A nanobody against a Nocardia ninae haemophore domain

An aspartate on a helix, with leucines to one side and charged residues to the other, marks the binding site on the haemophore haem-binding domain-containing protein of Nocardia ninae. Every structure and effect described here comes from prediction, and no binding has been measured.

Target sequence: MQYHRVLAGILTIATLTLTGPALGAAHAAPPPVNKEEVKTCVNQELKDNNNRDYRVTDGELETLIKIVDAEIDKPRKSLNKAELKALRESVESQMRKQMPEASADSIDRIVENLPHYILDCVARARNKN

Starting nanobody: QVQLQESGGGLVQAGGSLRLSCAASGTLLFLYPMGWYRQAPGKEREFVATINDGDITNYADSVKGRFTISRDNAKNTVYLQMNSLKPEDTAVYYCAVERRYRKEFGYWGQGTQVTVSS

Folding the sequences together gives this model.
């Protein structure tokens, strides 16, 4: 992994380090993703595709936004089919827990779509650098 | 938003080969079925090849055995390898991302011209 970070914290050495290479090392961990950017991206996808890919009420939409917030806070290691499967299982579990009145059709359509929005939005946020 | 950019078209002699590429941004191609379509002047756009999210491929009869669709998830790119090209393969080639519930309203690239001379 390339160096991308500089040392934080003690700026008492501000005048002596100005010319040296900044040796911030991002060891093995993926770059942080801007979680607020991802949440905004996913929430927009949810709103834009309501009444097109699925149909949910405003109350159900608010609950889905909370489910998304929780999912975005979790670490993501890769953007692949295994992660997609895990997301689908997590979203379905949370919908059954938090939206027990939702129809089977609504659950099926959200479980198919929302994980795609999440993965697409994470990928977009990571590629911005 | 979602952008698809085709490349690799051009002029080639009959019997030759070309490899088309479709690079995507704003979406992860492995999540969706992808397809190649083509349109010759004065004709309707026609199906060429698809690859679904399970990597199952399908081809139009006219290209089966000569064309191969594939993808590279690391590059977020789908390819069309075109071998044994014929003059009737001359067309603008488009890649498309199909959503499972909106097959009629997928995202399309701007197209790349393939011209096969005799």
């Amino acid at each position: 992994m390339q160096y991308h970070r500089v040392l934080a914290g003690i700026l008492t050495i501000a005048t002596l380090t100005l010319t040296g290479p900044a040796l911030g090392a991002a060891h093995a961990a993926p770059p942080p993703v801007n979680k607020e950017e991802v949440k905004t991206c996913v929430n927009q996808e949810l709103k834009d595709n309501n009444n097109r890919d699925y149909r949910v009420t405003d109350g159900e939409l608010e609950t889905l936004i909370k489910i998304v917030d929780a999912e975005i806070d979790k670490p993501r290691k890769s953007l692949n089919k295994a992660e997609l499967k895990a997301l689908r299982e997590s979203v379905e579990s949370q919908m059954r827990k938090q939206m027990p009145e939702a129809s089977a059709d609504s659950i099926d359509r959200i479980v198919e779509n929302l994980p795609h929005y999440i993965l697409d939005c994470v990928a977009r946020a990571r590629n911005k650098n | 938003q979602v952008q698809l950019q085709e490349s690799g078209g051009g002029l080639v002699q009959a019997g030759g080969s070309l490899r088309l590429s479709c690079a995507a941004s704003g979406t992860l191609l492995f999540l969706y079925p992808m397809g190649w379509y083509r349109q010759a002047p004065g004709k309707e756009r026609e199906f060429v090849a698809t690859i679904n999210d399970g990597d199952i491929t399908n081809y139009a009869d006219s290209v089966k055995g000569r064309f191969t669709i594939s993808r590279d998830n690391a590059k977020n790119t789908v390819y069309l390898q075109m071998n044994s090209l014929k003059p009737e393969d001359t067309a603008v080639y488009y890649c498309a991302v199909e959503r499972r519930y909106r097959k009629e309203f997928g995202y399309w690239g701007q197209g790349t011209q393939v011209t096969v001379s005799s």

Numbering is sequential along each chain, without an antibody scheme. The aspartate is target D120, and the nanobody's CDR1 loop gathers around it and the nearby L79, L84, H116 and L119. CDR2 approaches target K81, while CDR3 faces target N49, R52, D53 and E112. All mutations are in the nanobody, and each variant is compared with its parent, the best design up to that point.

Variant 1. L28R gives a large predicted loss. In the parent, this CDR1 leucine nestles among target L79, L119 and A123 while its backbone hydrogen-bonds to D120. The arginine variant cannot be placed reliably on the target, probably because a charged group is costly to bury in such a nonpolar patch.

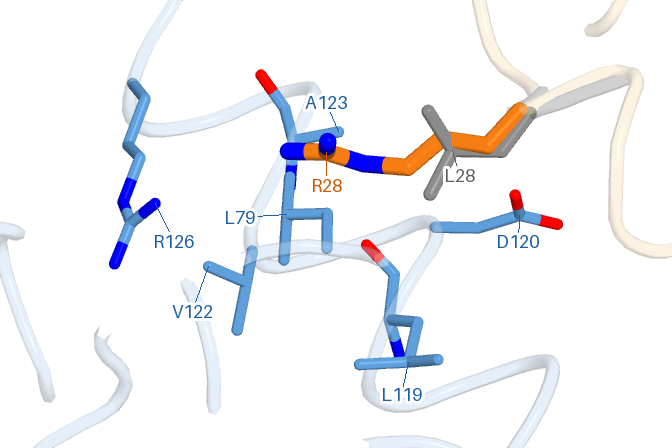
L28R overlaid on the parent pose near target L79, L119, D120 and A123, with the old side chain gray, the new one orange and target residues blue. Each close-up shows one of several predicted models, with close polar atoms joined by dashes; the text follows the consensus of the predictions, so the two can differ.

Variant 2. With Y32S, the modelled interaction gets much weaker. The CDR1 tyrosine lies against target H116 and hydrogen-bonds to D120, whereas serine yields no dependable binding geometry. Serine keeps a hydroxyl, but presumably lacks the reach and the ring surface to do the same work.

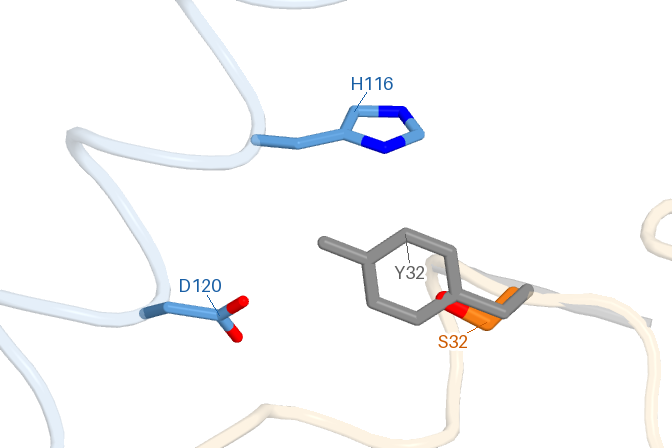
Y32S overlaid on the parent pose, with target H116 and D120.

Variant 3. L31M/N52D/R100H is computed to be favorable. In CDR1, M31 keeps the leucine's contacts with target L84, H116 and L119 and adds a backbone hydrogen bond to H116. Position 52 in CDR2 makes no lasting contact before or after. In CDR3, H100 rests against target H116, giving up the arginine's salt bridge to E112 but also escaping the like charge of R88. Nanobody D55 loses its salt bridge to target K81. Better fit and less repulsion may outweigh the lost ion pairs, though no single mutation can be credited. This variant becomes the parent.

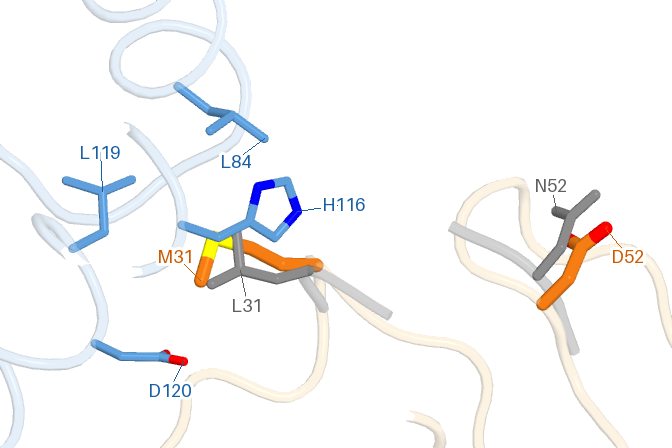
L31M and N52D, with target L84, H116, L119 and D120.

Variant 4. For F30L/Y32K/Y101E, predicted affinity decreases sharply, and the arrangement of the complex becomes uncertain. The mutations remove the F30 ring from target L79, N80 and K81, the Y32 ring from H116 and D120, and the Y101 ring from D53, R109 and E112. A glutamate at 101 could also be repelled by the two acids there, but the three effects cannot be separated.

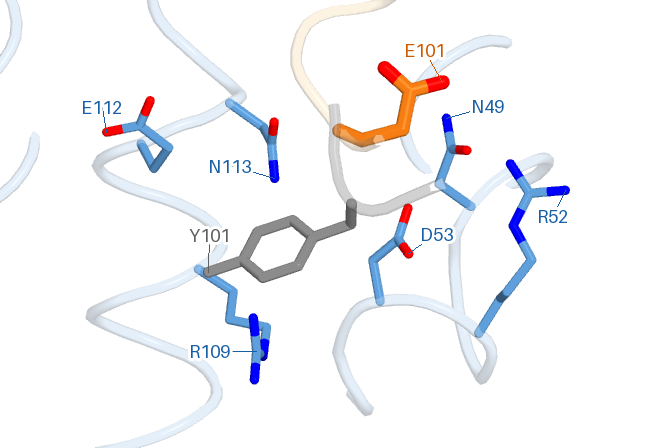
Y101E, with target N49, R52, D53, R109, E112 and N113.

Variant 5. The modelled interface deteriorates severely with F30Q/M31T/H100T, and no trustworthy complex emerges. Parent F30 and M31 together cover the target surface around L79 and L84, and H100 touches H116. Polar glutamine and short threonines would plausibly leave much of this surface poorly covered.

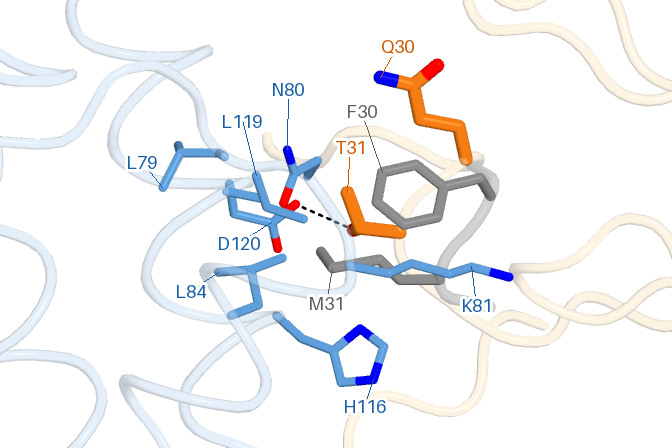
M31T and F30Q, with target L79, N80, K81, L84, H116 and L119.

Variant 6. F30G/M31D/H100P brings a large predicted loss, with no credible docking. Glycine removes the side chain that meets target L79, aspartate puts a charge where methionine meets L84 and L119, and proline constrains the CDR3 backbone. Any of these could be responsible.

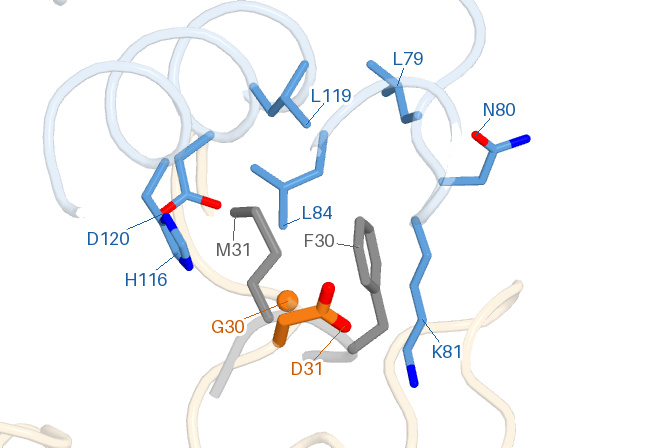
M31D and F30G overlaid on the parent pose, with target L79, K81, L84, H116 and L119.

Variant 7. T27P is computed to be strongly unfavorable. T27 in CDR1 hydrogen-bonds to target D120, and with proline the nanobody has no well-defined position. Proline has neither a hydroxyl nor a backbone NH to donate, and its ring may also distort the loop.

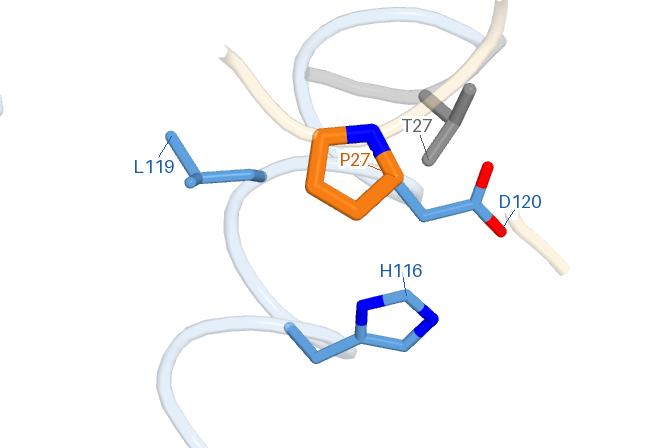
T27P, with target H116, L119 and D120.

Variant 8. G26A makes the modelled interaction much weaker. The parent's CDR1 glycine hydrogen-bonds through its backbone to target R124, but the alanine variant cannot be docked with confidence. Alanine has the same backbone groups, so the likely cause is a lack of room or a loop conformation that only glycine adopts easily.

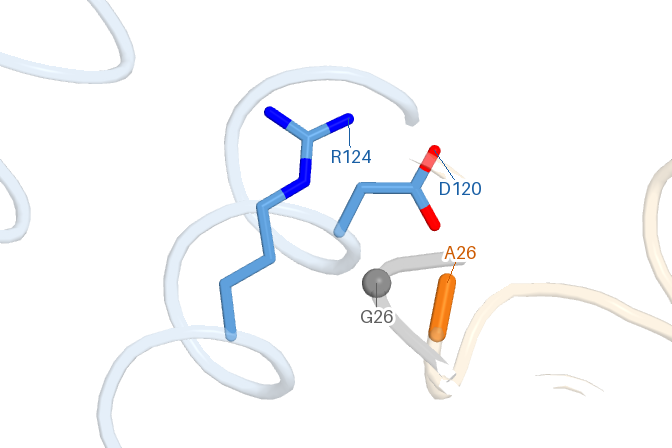
G26A overlaid on the parent pose, with target D120 and R124.

Variant 9. With M31I/Y101R, the modelled interface deteriorates markedly. I31 still touches target L84 and H116, but loses L119 and the backbone hydrogen bond to H116. R101 gives up the tyrosine's contacts with target D53 and E112 and lies against the like-charged R109. Elsewhere, nanobody D55 pairs with target K81 and nanobody R99 with target E45, while framework R71 comes close to the positive K81. The new salt bridges evidently do not compensate.

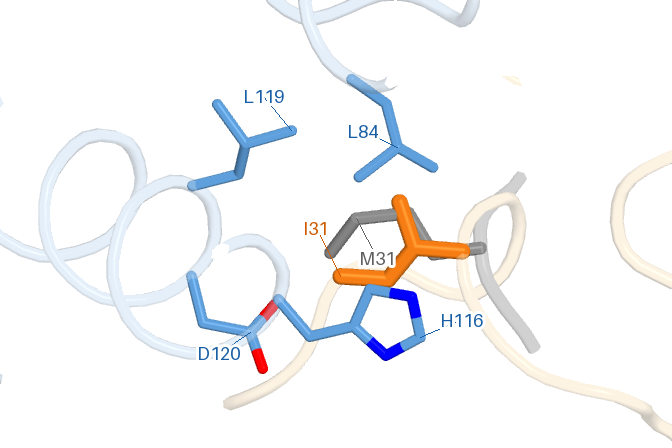
M31I, with target L84, H116, L119 and D120.

Variant 10. Y101R alone gives a predicted gain and is carried forward. Where tyrosine lay against target D53, R109 and E112, arginine now forms a salt bridge with E112, and nanobody R99 gains one with target E45. Positive charge appears to suit these acids. The comparison also implicates M31I in the loss of variant 9: isoleucine branches next to the backbone and may fit less well there than methionine.

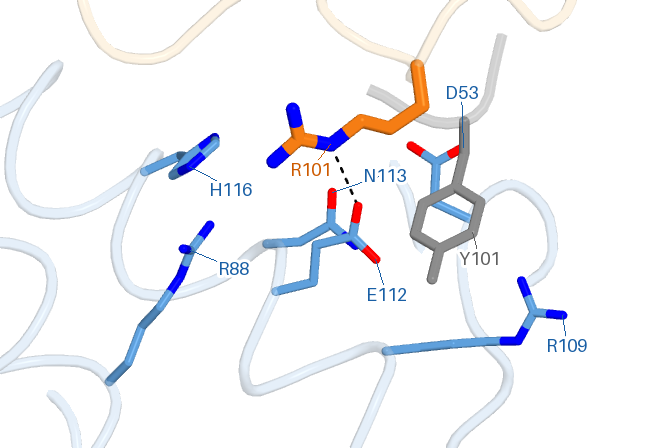
Y101R, with target D53, R88, R109, E112, N113 and H116.

Variant 11. Predicted affinity decreases steeply for G26R/Y32S/D53Q, which finds no reliable position on the target. Y32S was damaging by itself, and G26R puts a bulky positive residue near target R124, where even alanine was poorly tolerated. Nanobody D53 in CDR2 reaches target K81 through its backbone, and the effect of glutamine there is not isolated.

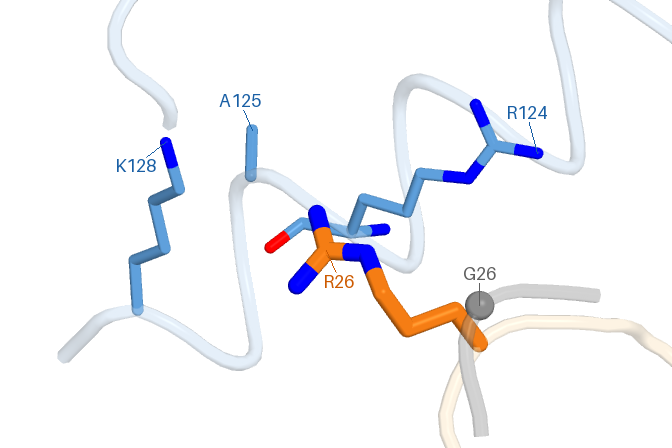
G26R overlaid on the parent pose, with target R124, A125 and K128.

Variant 12. Y32F/D55W/K103M is computed to be highly unfavorable, leaving the binding geometry unresolved. In the parent, D55 in CDR2 only grazes target K81, and K103 in CDR3 has no persistent contact. Phenylalanine keeps the ring at 32 but lacks the hydroxyl for bonding to target D120. That is a plausible cause, although the bulky tryptophan or the methionine could contribute.

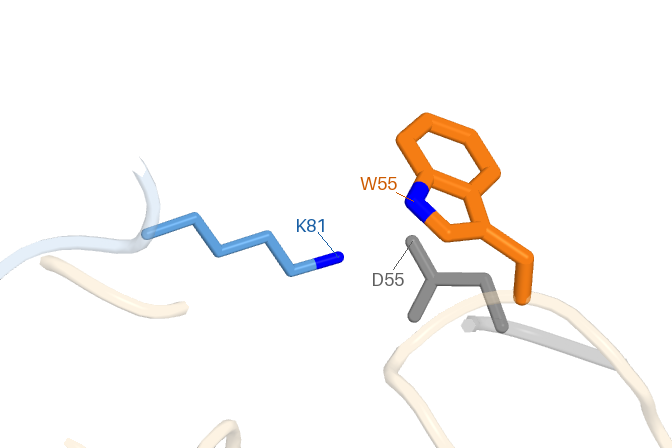
D55W overlaid on the parent pose, with target K81.

Variant 13. G54D leaves predicted affinity essentially unchanged, and the parent is retained. Neither glycine nor aspartate at this CDR2 position engages the target consistently, which fits the neutral result.

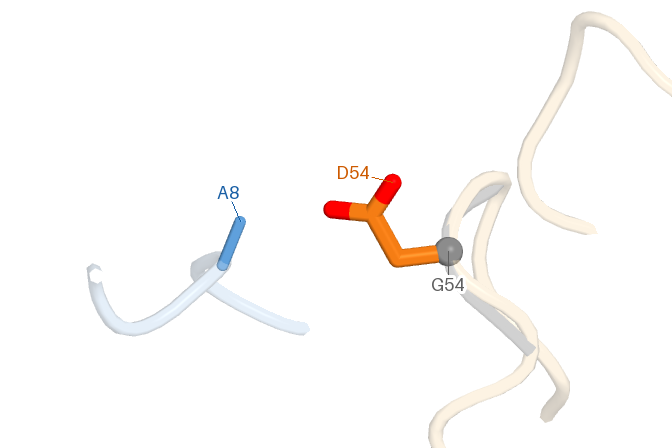
G54D and target A8, with the parent overlaid on the variant's pose.

Variant 14. R99S makes the modelled interaction far weaker. This CDR3 arginine forms salt bridges with target E45 and D120, despite the nearby positive R124. Serine has neither the charge nor the length to link these acids, which probably explains why no convincing complex is obtained.

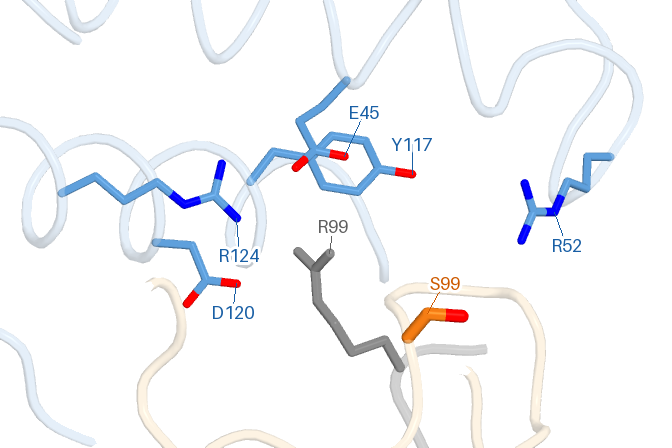
R99S overlaid on the parent pose, with target E45, R52, Y117, D120 and R124.

Variant 15. F30M produces a large predicted loss. F30 spreads across target L79, N80, K81 and L84, whereas methionine leaves the nanobody's placement uncertain. Hydrophobicity alone seems insufficient. The broad, rigid ring may be what matters, consistent with the losses in the combinations carrying leucine, glutamine or glycine here.

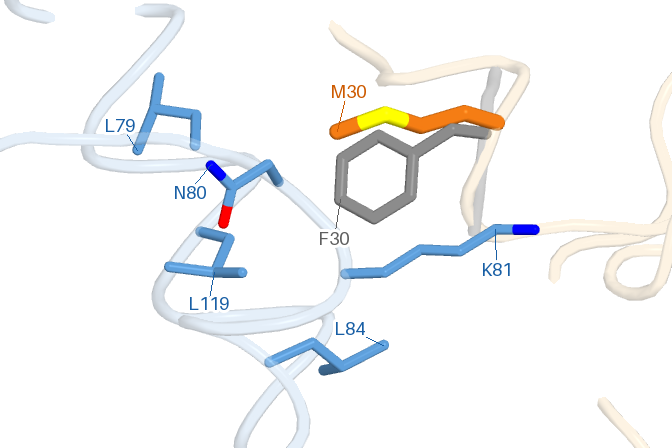
F30M overlaid on the parent pose, with target L79, N80, K81, L84 and L119.

Variant 16. H100Y/R101S is computed to be very unfavorable, with no dependable docking. In the current parent, H100 leans against target R52 and hydrogen-bonds to target D53, while R101 pairs with E112. The larger tyrosine may disturb the histidine's contacts, and serine cannot keep the salt bridge, but their shares of the loss are unknown.

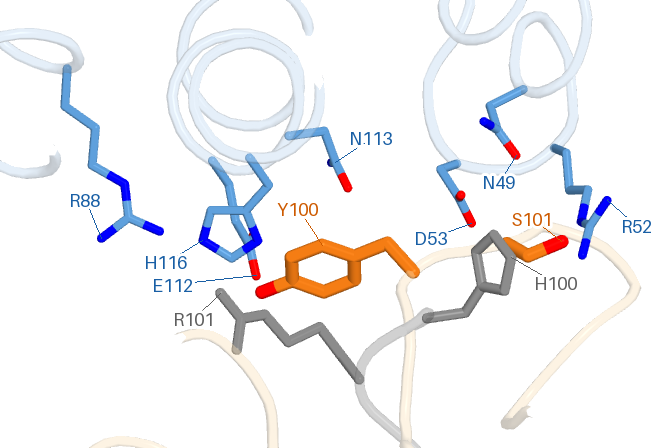
H100Y and R101S overlaid on the parent pose, with target R52, D53, E112 and H116.

Variant 17. With P33A/E98K, the modelled interface improves, and both mutations are kept. Neither position 33 in CDR1 nor 98 in CDR3 has a sustained target contact, before or after. Nanobody R102, however, gains a salt bridge with target E112 and settles against R109 despite their like charges. An indirect change in loop shape or charge is possible, but the contacts do not show which mutation is responsible.

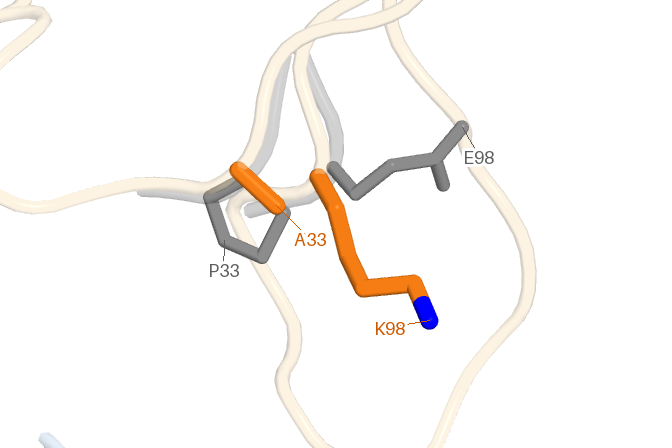
P33A and E98K, with no target residue near enough to be drawn.

Variant 17 is the best design overall, carrying L31M/P33A/N52D/E98K/R100H/Y101R. Its interface is predicted with confidence and is computed to be far more favorable than the starting one. In this model, R102 takes over from R101 as the partner of target E112, and nanobody K103 hydrogen-bonds to the backbone of target R52.

Final nanobody: QVQLQESGGGLVQAGGSLRLSCAASGTLLFMYAMGWYRQAPGKEREFVATIDDGDITNYADSVKGRFTISRDNAKNTVYLQMNSLKPEDTAVYYCAVKRHRRKEFGYWGQGTQVTVSS

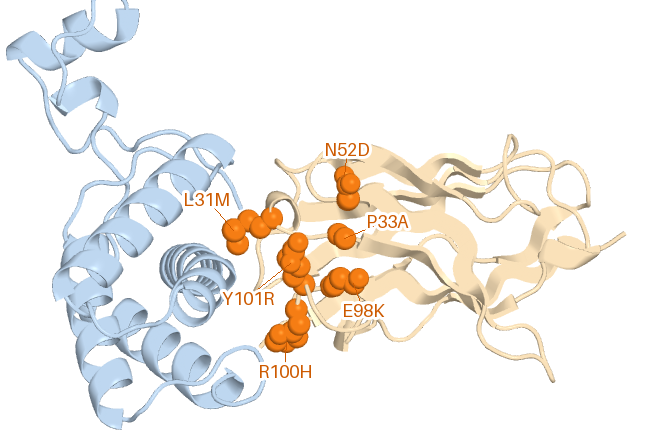
The final complex, with the target pale blue, the nanobody pale orange and side chains that differ from the start as orange spheres.

The predictions favor a binder whose CDR1 both satisfies target D120 and covers the adjoining leucines. That means glycine at 26 beside target R124, a hydrogen-bond donor such as threonine at 27, and tyrosine at 32 against H116 and D120. The nonpolar surface around target L79, L84 and L119 is best served by leucine at 28, phenylalanine at 30 and methionine at 31, where leucine is also tolerated.

In CDR3, they favor arginine at 99 to link target E45 and D120, and arginines at 101 and 102 on the side facing E112. Histidine at 100 fits beside target R52 and D53, although its effect is never isolated. The changes to avoid are charge at 28, proline at 27, any side chain at 26, isoleucine at 31, loss of the ring at 30 or 32, and loss of the arginine at 99.